# Nanobody substitutions against a Patescibacteria MIT domain-containing protein

Target, an MIT domain-containing protein from a Patescibacteria bacterium (possibly a single domain of it): MEIETGKFKKARQLDTILEKADQEKDPKRAIDYYLEAFSFITRNNFELERKDEIKNKIKALQARIELGIPSDKS

Starting nanobody (VHH): DVQLQESGGGSVQAGGSLTLSCTASGLTSSDTRMGWYRQAPGKERELIATIMDDGRIGYKDSVQGRFIITRDNTGDNTKSTVTLQMNRLKPEDTAVYYCNTRDYLTRDNTWGQGTRVTVSS

Predicted structure:
């Protein structure tokens, strides 16, 4: 039985997905997690303002994995 | 529905130039990667040039320095045109060239019909 509010549970679920995305070293898998977060936000109509930030992360990762665009790793 | 219209293929002597064009229409947003693939007879289709909606570009090593991709998003988010300028063409550039769009968010792919490029020695 759920003992947390739906909004509180959704916030924790989103944070978990984003933490996985942020920590993932494989850019293809990181994109998968960011897309999961984007879909979660859309489906739940929750924290919509974060969608642009997530899109920017996806675009940066896509640029890294296509045709030799250099990684910004030191 | 996304629609792609490709043009510009044909035959050219080695050392020559061709320009391919592709217009994508019916886009739901400009959040797309557009690219050019090619497929030579008996070979797998390969990505040779890609361009993001924010202007970032990638090239396969075999075309780097000879091919130039550019992108023009017209004044709304539903249409984009990408151009591939191919210079110093070699017989090994002979292939069918395909324009492709990929939506970053839906992962939907749309492919053009292909345009043939033949480079004679």
């Amino acid at each position: 039985m759920e003992i947390e509010t739906g909004k509180f549970k959704k916030a924790r679920q989103l944070d978990t997905i984003l933490e996985k995305a942020d920590q993932e070293k494989d850019p293809k898998r990181a994109i998968d997690y960011y897309l999961e977060a984007f879909s979660f936000i859309t489906r739940n109509n929750f924290e919509l303002e974060r969608k642009d930030e997530i899109k920017n992360k996806i675009k940066a990762l896509q640029a890294r994995i296509e045709l030799g665009i250099p990684s910004d790793k030191s | 529905d996304v629609q792609l219209q490709e043009s510009g293929g044909g035959s050219v002597q080695a050392g020559g130039s061709l320009t391919l064009s592709c217009t994508a229409s019916g886009l739901t947003s400009s959040d797309t990667r557009m690219g050019w693939y090619r497929q030579a007879p008996g070979k797998e289709r390969e990505l040779i040039a890609t361009i993001m909606d924010d202007g970032r570009i990638g090239y396969k090593d075999s075309v780097q320095g000879r091919f130039i991709i550019t992108r023009d998003n017209t004044g709304d988010n539903t249409k984009s045109t990408v151009t591939l300028q191919m210079n110093r063409l070699k017989p090994e550039d002979t292939a069918v060239y395909y324009c492709n769009t990929r939506d970053y968010l839906t992962r939907d792919n749309t492919w053009g019909q292909g345009t043939r490029v033949t480079v004679s020695s």

Residues are numbered sequentially along each chain, without an antibody scheme. Every structure here, and every gain, loss or lack of change in binding, was computed rather than measured.

The site was a mostly helical surface mixing charged and nonpolar side chains. In the binder's CDR1, Asp31 formed salt bridges with target Lys55 and Lys59, and Arg33 with target Glu66. In CDR2, Thr50 lay against target Glu66 and Leu67, Met52 against target Gln62 and Ala63, and Arg56 against that same alanine, while Asp53 paired with target Lys59. In CDR3, Tyr104 rested on target Lys59 and Gln62, and Leu105 on target Phe38 and Lys55. Binder Arg107 paired with target Asp32 and touched target Leu35.

At each step, a script altered the template, meaning the best nanobody so far.

## 1. Tyrosine 104 to asparagine

Changing tyrosine 104 to asparagine in CDR3 gave a variant predicted to bind worse, and the starting design remained the template. The tyrosine had covered target Lys59 and Gln62, whereas the variant could not be placed reliably. Asparagine was probably too short to replace the ring against those long side chains.

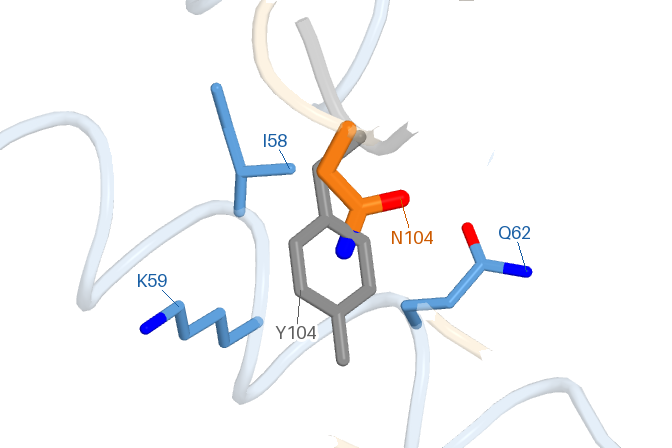
Tyrosine 104 (gray, old) to asparagine (orange, new), overlaid on the template's pose, with target Ile58, Lys59 and Gln62 in blue. In every panel, a dashed line is a polar contact in that particular model; the text follows the consensus of the predictions, so the two can differ.

## 2. Methionine 52 to phenylalanine

With methionine 52 changed to phenylalanine in CDR2, the nanobody was predicted to bind better and became the template. The ring kept methionine's contacts with target Gln62 and Ala63 and also reached target Lys59. Binder Asp54 and Arg56 settled against that lysine, Asp54 with a salt bridge, while binder Asp31 lost its bridge to it. A broad, rigid ring may have helped organize CDR2 around the lysine's hydrocarbon stem.

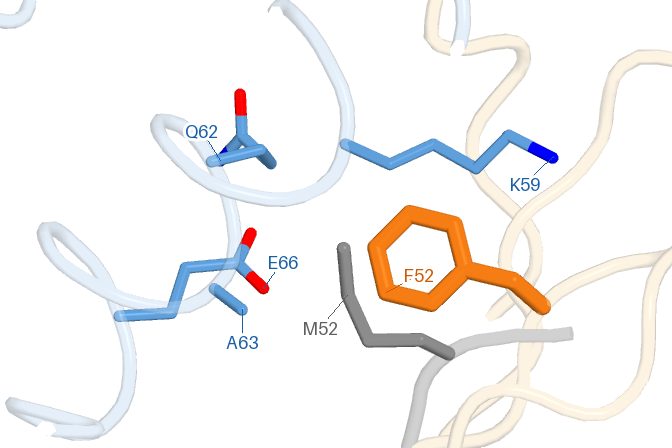
Methionine 52 to phenylalanine, with target Lys59, Gln62, Ala63 and Glu66.

## 3. Aspartate 54 to tyrosine, leucine 105 to phenylalanine

Aspartate 54 to tyrosine in CDR2 was combined with leucine 105 to phenylalanine in CDR3. Predicted binding was far worse, and neither was kept. Asp54 had paired with target Lys59, and Leu105 had lain against target Phe38 and Lys55. No dependable arrangement emerged for the variant, so lost charge pairing and crowding by the new rings both remained possible causes.

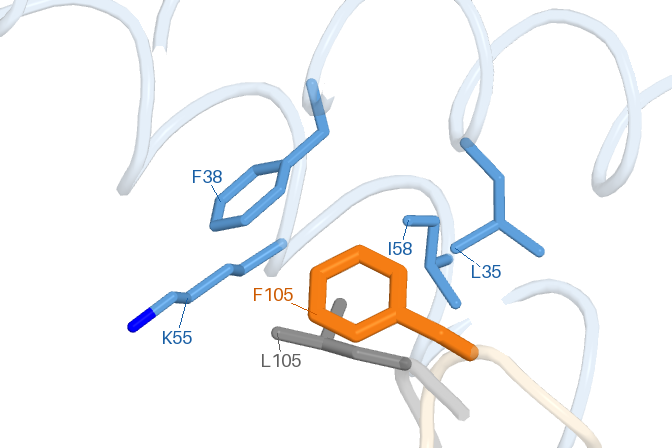
Leucine 105 to phenylalanine, overlaid on the template's pose, with target Leu35, Phe38, Lys55 and Ile58.

## 4. Arginine 56 to aspartate

The CDR2 substitution of arginine 56 to aspartate was predicted to make binding far worse and was discarded. Arginine had lain along target Lys59, but the aspartate's position was uncertain. An acid near a lysine might look attractive, yet binder Asp53 and Asp54 already supplied negative charge there. The swap may have overloaded the loop with acids while removing a long packing surface.

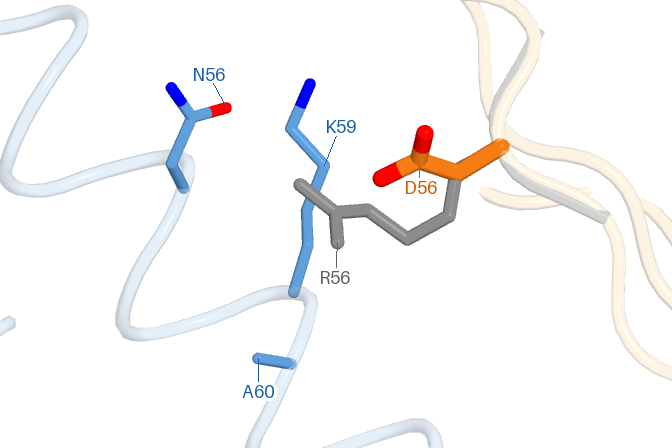
Arginine 56 to aspartate, overlaid on the template's pose, with target Asn56, Lys59 and Ala60.

## 5. Aspartate 53 to leucine, leucine 105 to tyrosine

A variant carrying aspartate 53 to leucine in CDR2 and leucine 105 to tyrosine in CDR3 was predicted to bind far worse, so the template stood. Leucine could not reproduce the salt bridge from Asp53 to target Lys59, and tyrosine brought extra bulk and a hydroxyl to the position facing target Phe38 and Lys55. The modelled complex was unreliable, and either substitution could have been responsible.

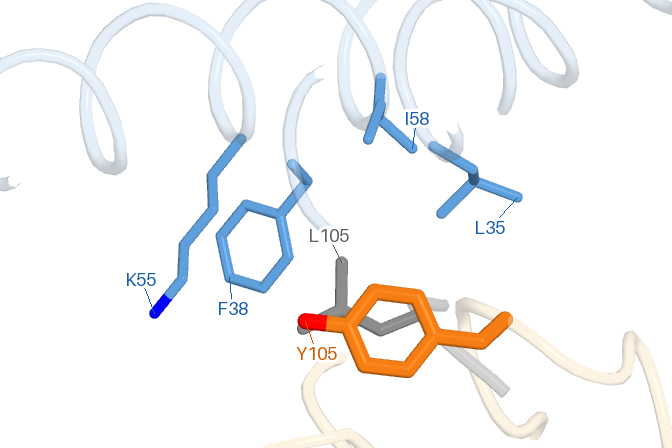
Leucine 105 to tyrosine, overlaid on the template's pose, with target Leu35, Phe38, Lys55 and Ile58.

## 6. Arginine 56 to glycine

Changing arginine 56 to glycine left the nanobody predicted to bind far worse, and it was set aside. The side chain that had rested on target Lys59 was gone, and no clear binding geometry was found. Because glycine adds no acid, excess acid could not explain both results at this position. Loss of arginine's length or positive charge was a likelier common cause.

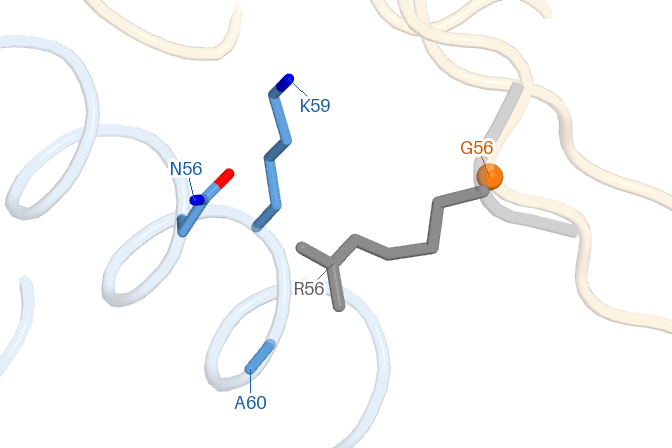
Arginine 56 to glycine, with target Asn56, Lys59 and Ala60.

## 7. Arginine 56 to leucine

After substitution of arginine 56 to leucine, predicted binding was worse, and arginine stayed. Leucine only grazed target Lys59, where arginine had made fuller contact. The penalty was smaller than with aspartate or glycine, suggesting that a sizeable aliphatic side chain replaced part of what arginine offered.

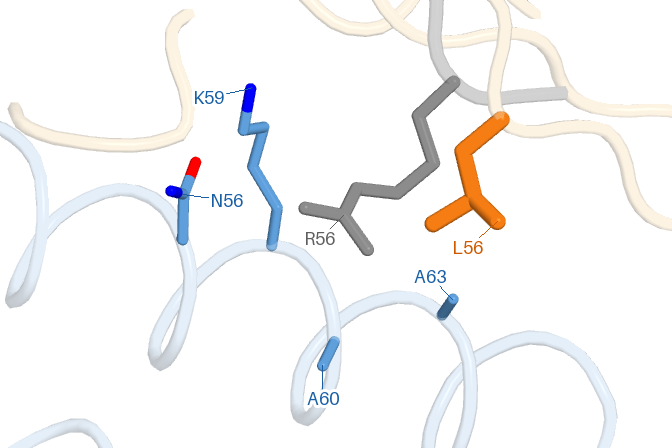
Arginine 56 to leucine, with target Asn56, Lys59, Ala60 and Ala63.

## 8. Arginine 33 to valine

Arginine 33 to valine, in CDR1, produced a design predicted to bind worse, which was dropped. Arginine had formed a salt bridge with target Glu66. The variant's placement was uncertain, but a short, uncharged valine cannot make that pairing, which plausibly accounted for the decline.

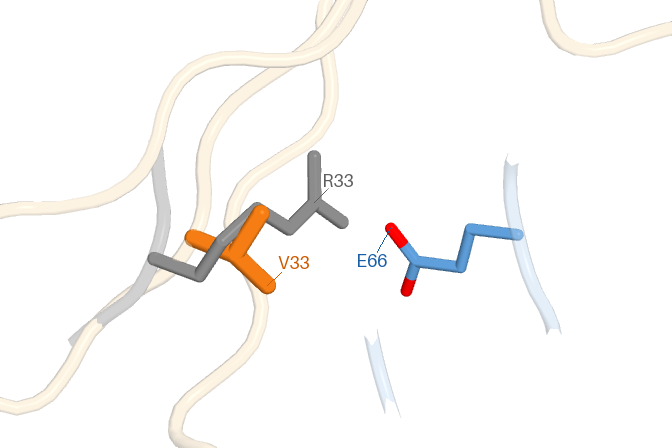
Arginine 33 to valine, with target Glu66.

## 9. Tyrosine 59 to phenylalanine

Changing the binder's tyrosine 59 to phenylalanine in CDR2 left predicted binding about the same, and the template was retained. Tyrosine had only brushed target Leu67, and phenylalanine made similarly faint contact with target Leu67 and Ile69. The hydroxyl appeared to matter little at this edge of the site.

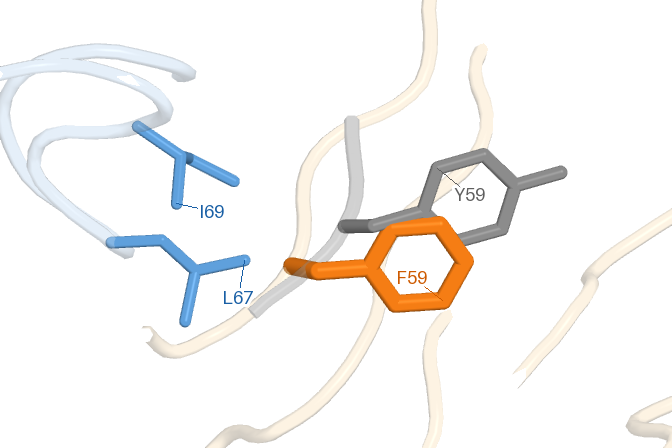
Tyrosine 59 to phenylalanine, with target Leu67 and Ile69.

## 10. Tyrosine 104 to phenylalanine

The tyrosine 104 to phenylalanine variant was predicted to bind worse and was not carried forward. Tyrosine had leaned on target Lys59, and without its hydroxyl the complex was no longer well defined. Together with step 1, this suggested that the position needed both the ring and its polar tip, although the contacts revealed no specific partner for the hydroxyl.

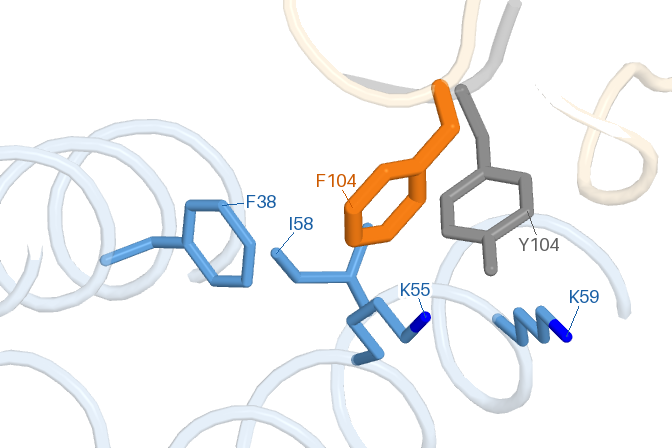
Tyrosine 104 to phenylalanine, with target Phe38, Lys55, Ile58 and Lys59.

## 11. Aspartate 31 to glutamine, arginine 56 to glycine

Pairing aspartate 31 to glutamine in CDR1 with arginine 56 to glycine made predicted binding far worse, and both were discarded. Asp31 had formed a salt bridge with target Lys55, and Arg56 had lain on target Lys59. The new contacts could not be established. Glycine alone had caused a large drop in step 6, so this result said little about glutamine.

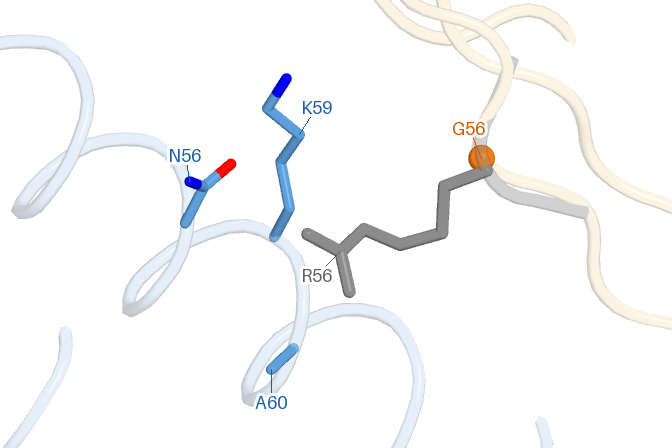
Arginine 56 to glycine, overlaid on the template's pose, with target Asn56, Lys59 and Ala60.

## 12. Tyrosine 104 to glutamine, leucine 105 to phenylalanine

Tyrosine 104 to glutamine and leucine 105 to phenylalanine together gave a nanobody predicted to bind far worse, leaving the template unchanged. These CDR3 neighbours had spanned target Lys59, Phe38 and Lys55, and their replacements yielded no trustworthy fit. Losing tyrosine had already proved costly in the predictions. A ring at binder position 105 may have added to the damage, but its effect was not isolated.

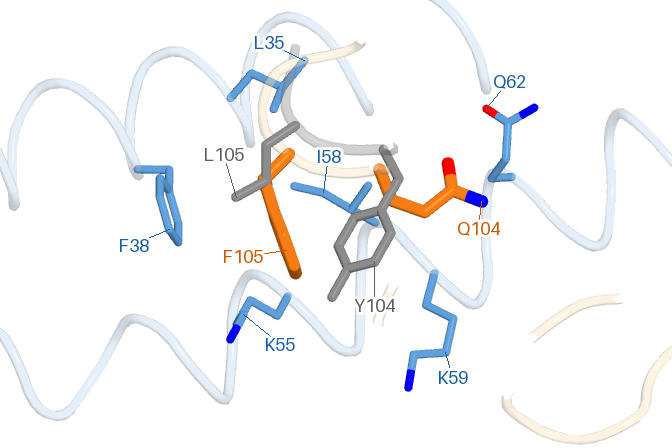
Tyrosine 104 to glutamine and leucine 105 to phenylalanine, with target residues including Phe38, Lys55, Ile58 and Lys59.

## 13. Arginine 102 to phenylalanine

With arginine 102 changed to phenylalanine in CDR3, the design was predicted to bind better and took over as the template. Arginine had scarcely reached target Gln62 and Glu66, whereas the ring sat against Gln62. Binder Tyr104 also gained contact with target Ile58, though binder Arg56 lost its contact with target Lys59. A flat ring probably covered the glutamine better than a flexible, charged chain.

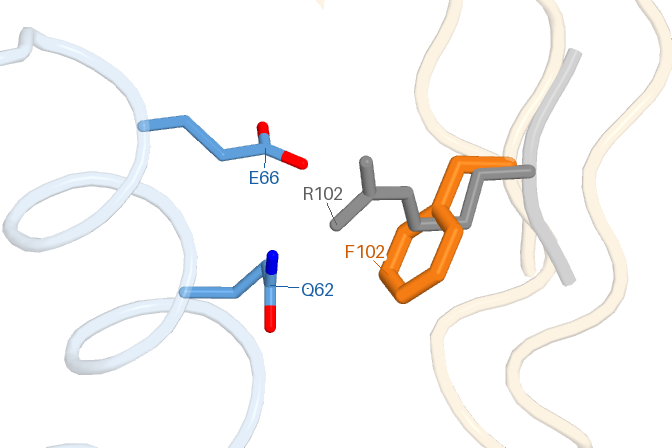
Arginine 102 to phenylalanine, with target Gln62 and Glu66.

## 14. Phenylalanine 52 to isoleucine, tyrosine 59 to histidine

Two CDR2 substitutions, phenylalanine 52 to isoleucine and tyrosine 59 to histidine, led to worse predicted binding and were rejected. Phenylalanine had covered target Lys59, Gln62 and Ala63, but isoleucine only skimmed the lysine. Binder Asp54 lost its packing and salt bridge there, although binder Tyr104 gained contact with target Gln62. Histidine, like tyrosine, hardly met target Leu67. The contacts pointed toward position 52 as the cause, without excluding the histidine.

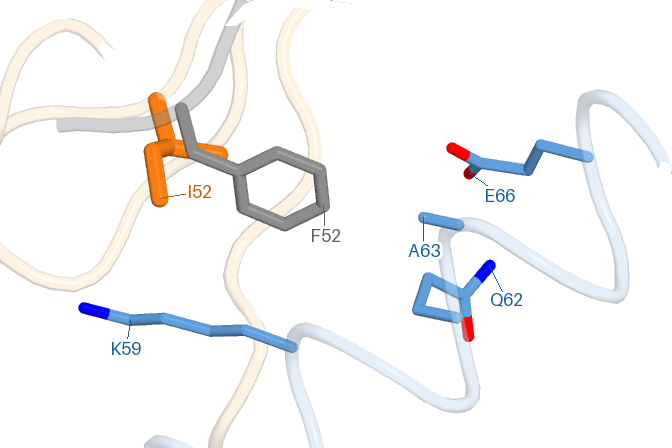
Phenylalanine 52 to isoleucine, with target Lys59, Gln62, Ala63 and Glu66.

## 15. Glycine 58 to arginine, aspartate 103 to asparagine

Glycine 58 to arginine in CDR2 came with aspartate 103 to asparagine in CDR3. The result was predicted to bind better, and both entered the template. Where glycine had lightly touched target Leu67, arginine lay across target Ala63 and Leu67. Binder Arg56 returned to target Lys59, while binder Asp31 stopped packing against target Lys55. Neither residue at position 103 contacted the target consistently. Added packing by arginine's long chain was a plausible explanation, but removing the acid could also have helped.

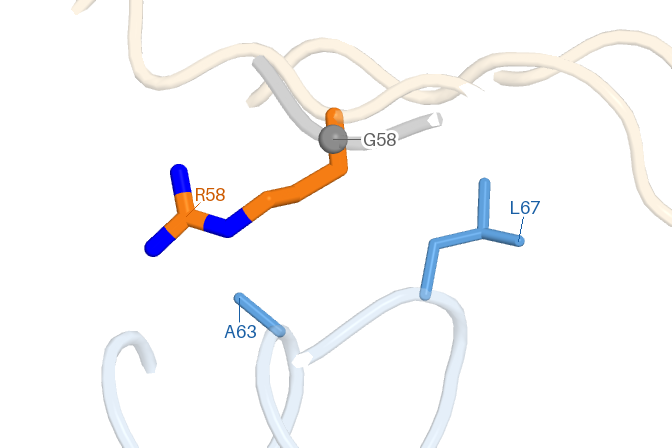
Glycine 58 to arginine, with target Ala63 and Leu67.

## 16. Glycine 55 to leucine

Changing glycine 55 to leucine in CDR2 gave worse predicted binding, so glycine was kept. Neither residue engaged the target steadily, but neighbouring binder Arg56 lost its contact with target Lys59. Glycine permits backbone angles that leucine disfavors, so the effect may have come through loop shape.

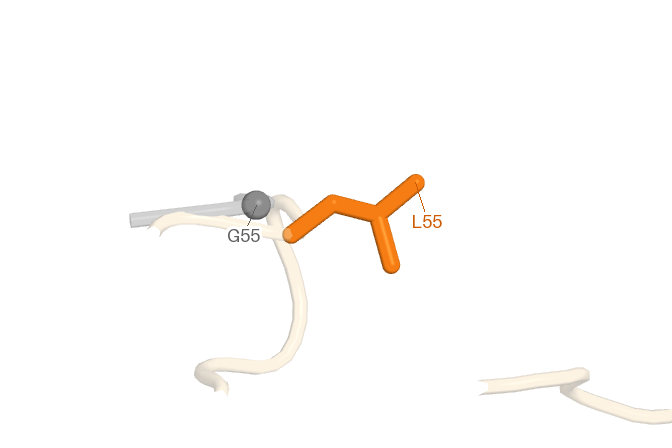
Glycine 55 to leucine, with no target residue near enough to draw.

## 17. Aspartate 108 to glutamate

The aspartate 108 to glutamate variant was predicted to bind about as well as the template and did not replace it. Neither acid at this CDR3 position made lasting contact with the target. Lengthening the side chain while keeping its charge apparently made little difference.

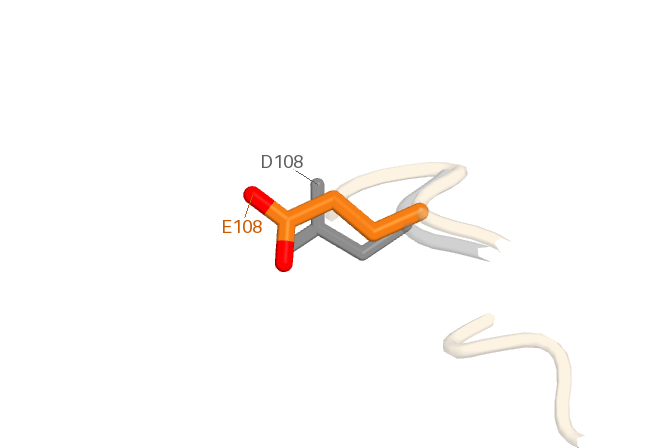
Aspartate 108 to glutamate, with no target residue near enough to draw.

## 18. Leucine 105 to isoleucine, aspartate 108 to glutamate

Combining leucine 105 to isoleucine with aspartate 108 to glutamate left predicted binding essentially unchanged, and neither was adopted. Isoleucine kept the contact with target Phe38 but not with target Lys55, against which binder Asp31 packed again. Glutamate still had no steady partner. Since it had been neutral alone, isoleucine appeared to be tolerated, probably because it matches leucine in size and nonpolar character.

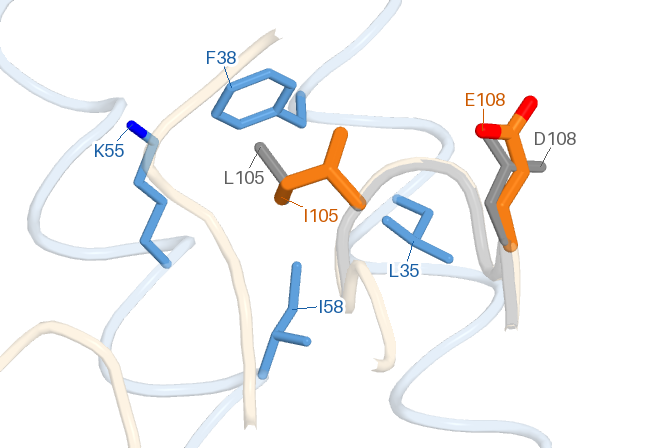
Leucine 105 to isoleucine and aspartate 108 to glutamate, with target Leu35, Phe38, Lys55 and Ile58.

## The resulting design

The best design overall was the template from step 15: DVQLQESGGGSVQAGGSLTLSCTASGLTSSDTRMGWYRQAPGKERELIATIFDDGRIRYKDSVQGRFIITRDNTGDNTKSTVTLQMNRLKPEDTAVYYCNTFNYLTRDNTWGQGTRVTVSS

It was predicted to bind far better than the starting nanobody, with a confidently modelled interface. It carried methionine 52 to phenylalanine, glycine 58 to arginine, arginine 102 to phenylalanine and aspartate 103 to asparagine.

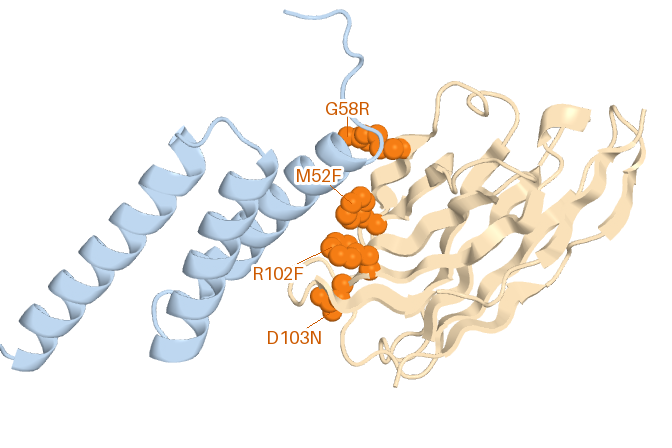
The whole final complex, with the target in pale blue, the binder in pale orange and side chains differing from the start as orange spheres.

## What this target wants from a binder

The predictions favored surrounding target Lys59 with complementary chemistry: binder Asp53 and Asp54 for its charge, and binder Phe52, Arg56 and Tyr104 for packing. They also favored phenylalanine at binder positions 52 and 102 against target Gln62, and specifically tyrosine at 104, which reached target Ile58.

Around this center, the preferred design paired binder Asp31 with target Lys55, binder Arg33 with target Glu66, and binder Arg107 with target Asp32, although position 107 was never varied. Binder Arg58, introduced together with Asn103, covered target Ala63 and Leu67, and framework Leu47 met target Glu66 and Leu67. Leucine or isoleucine at binder position 105 suited target Phe38.

The predictions argued against shortening binder Arg33 or Arg56, replacing Tyr104, or adding bulk at Gly55. Rings at 105 and removal of the acids at 31, 53 or 54 also appeared unfavorable, but only in paired substitutions, so those cautions were less certain.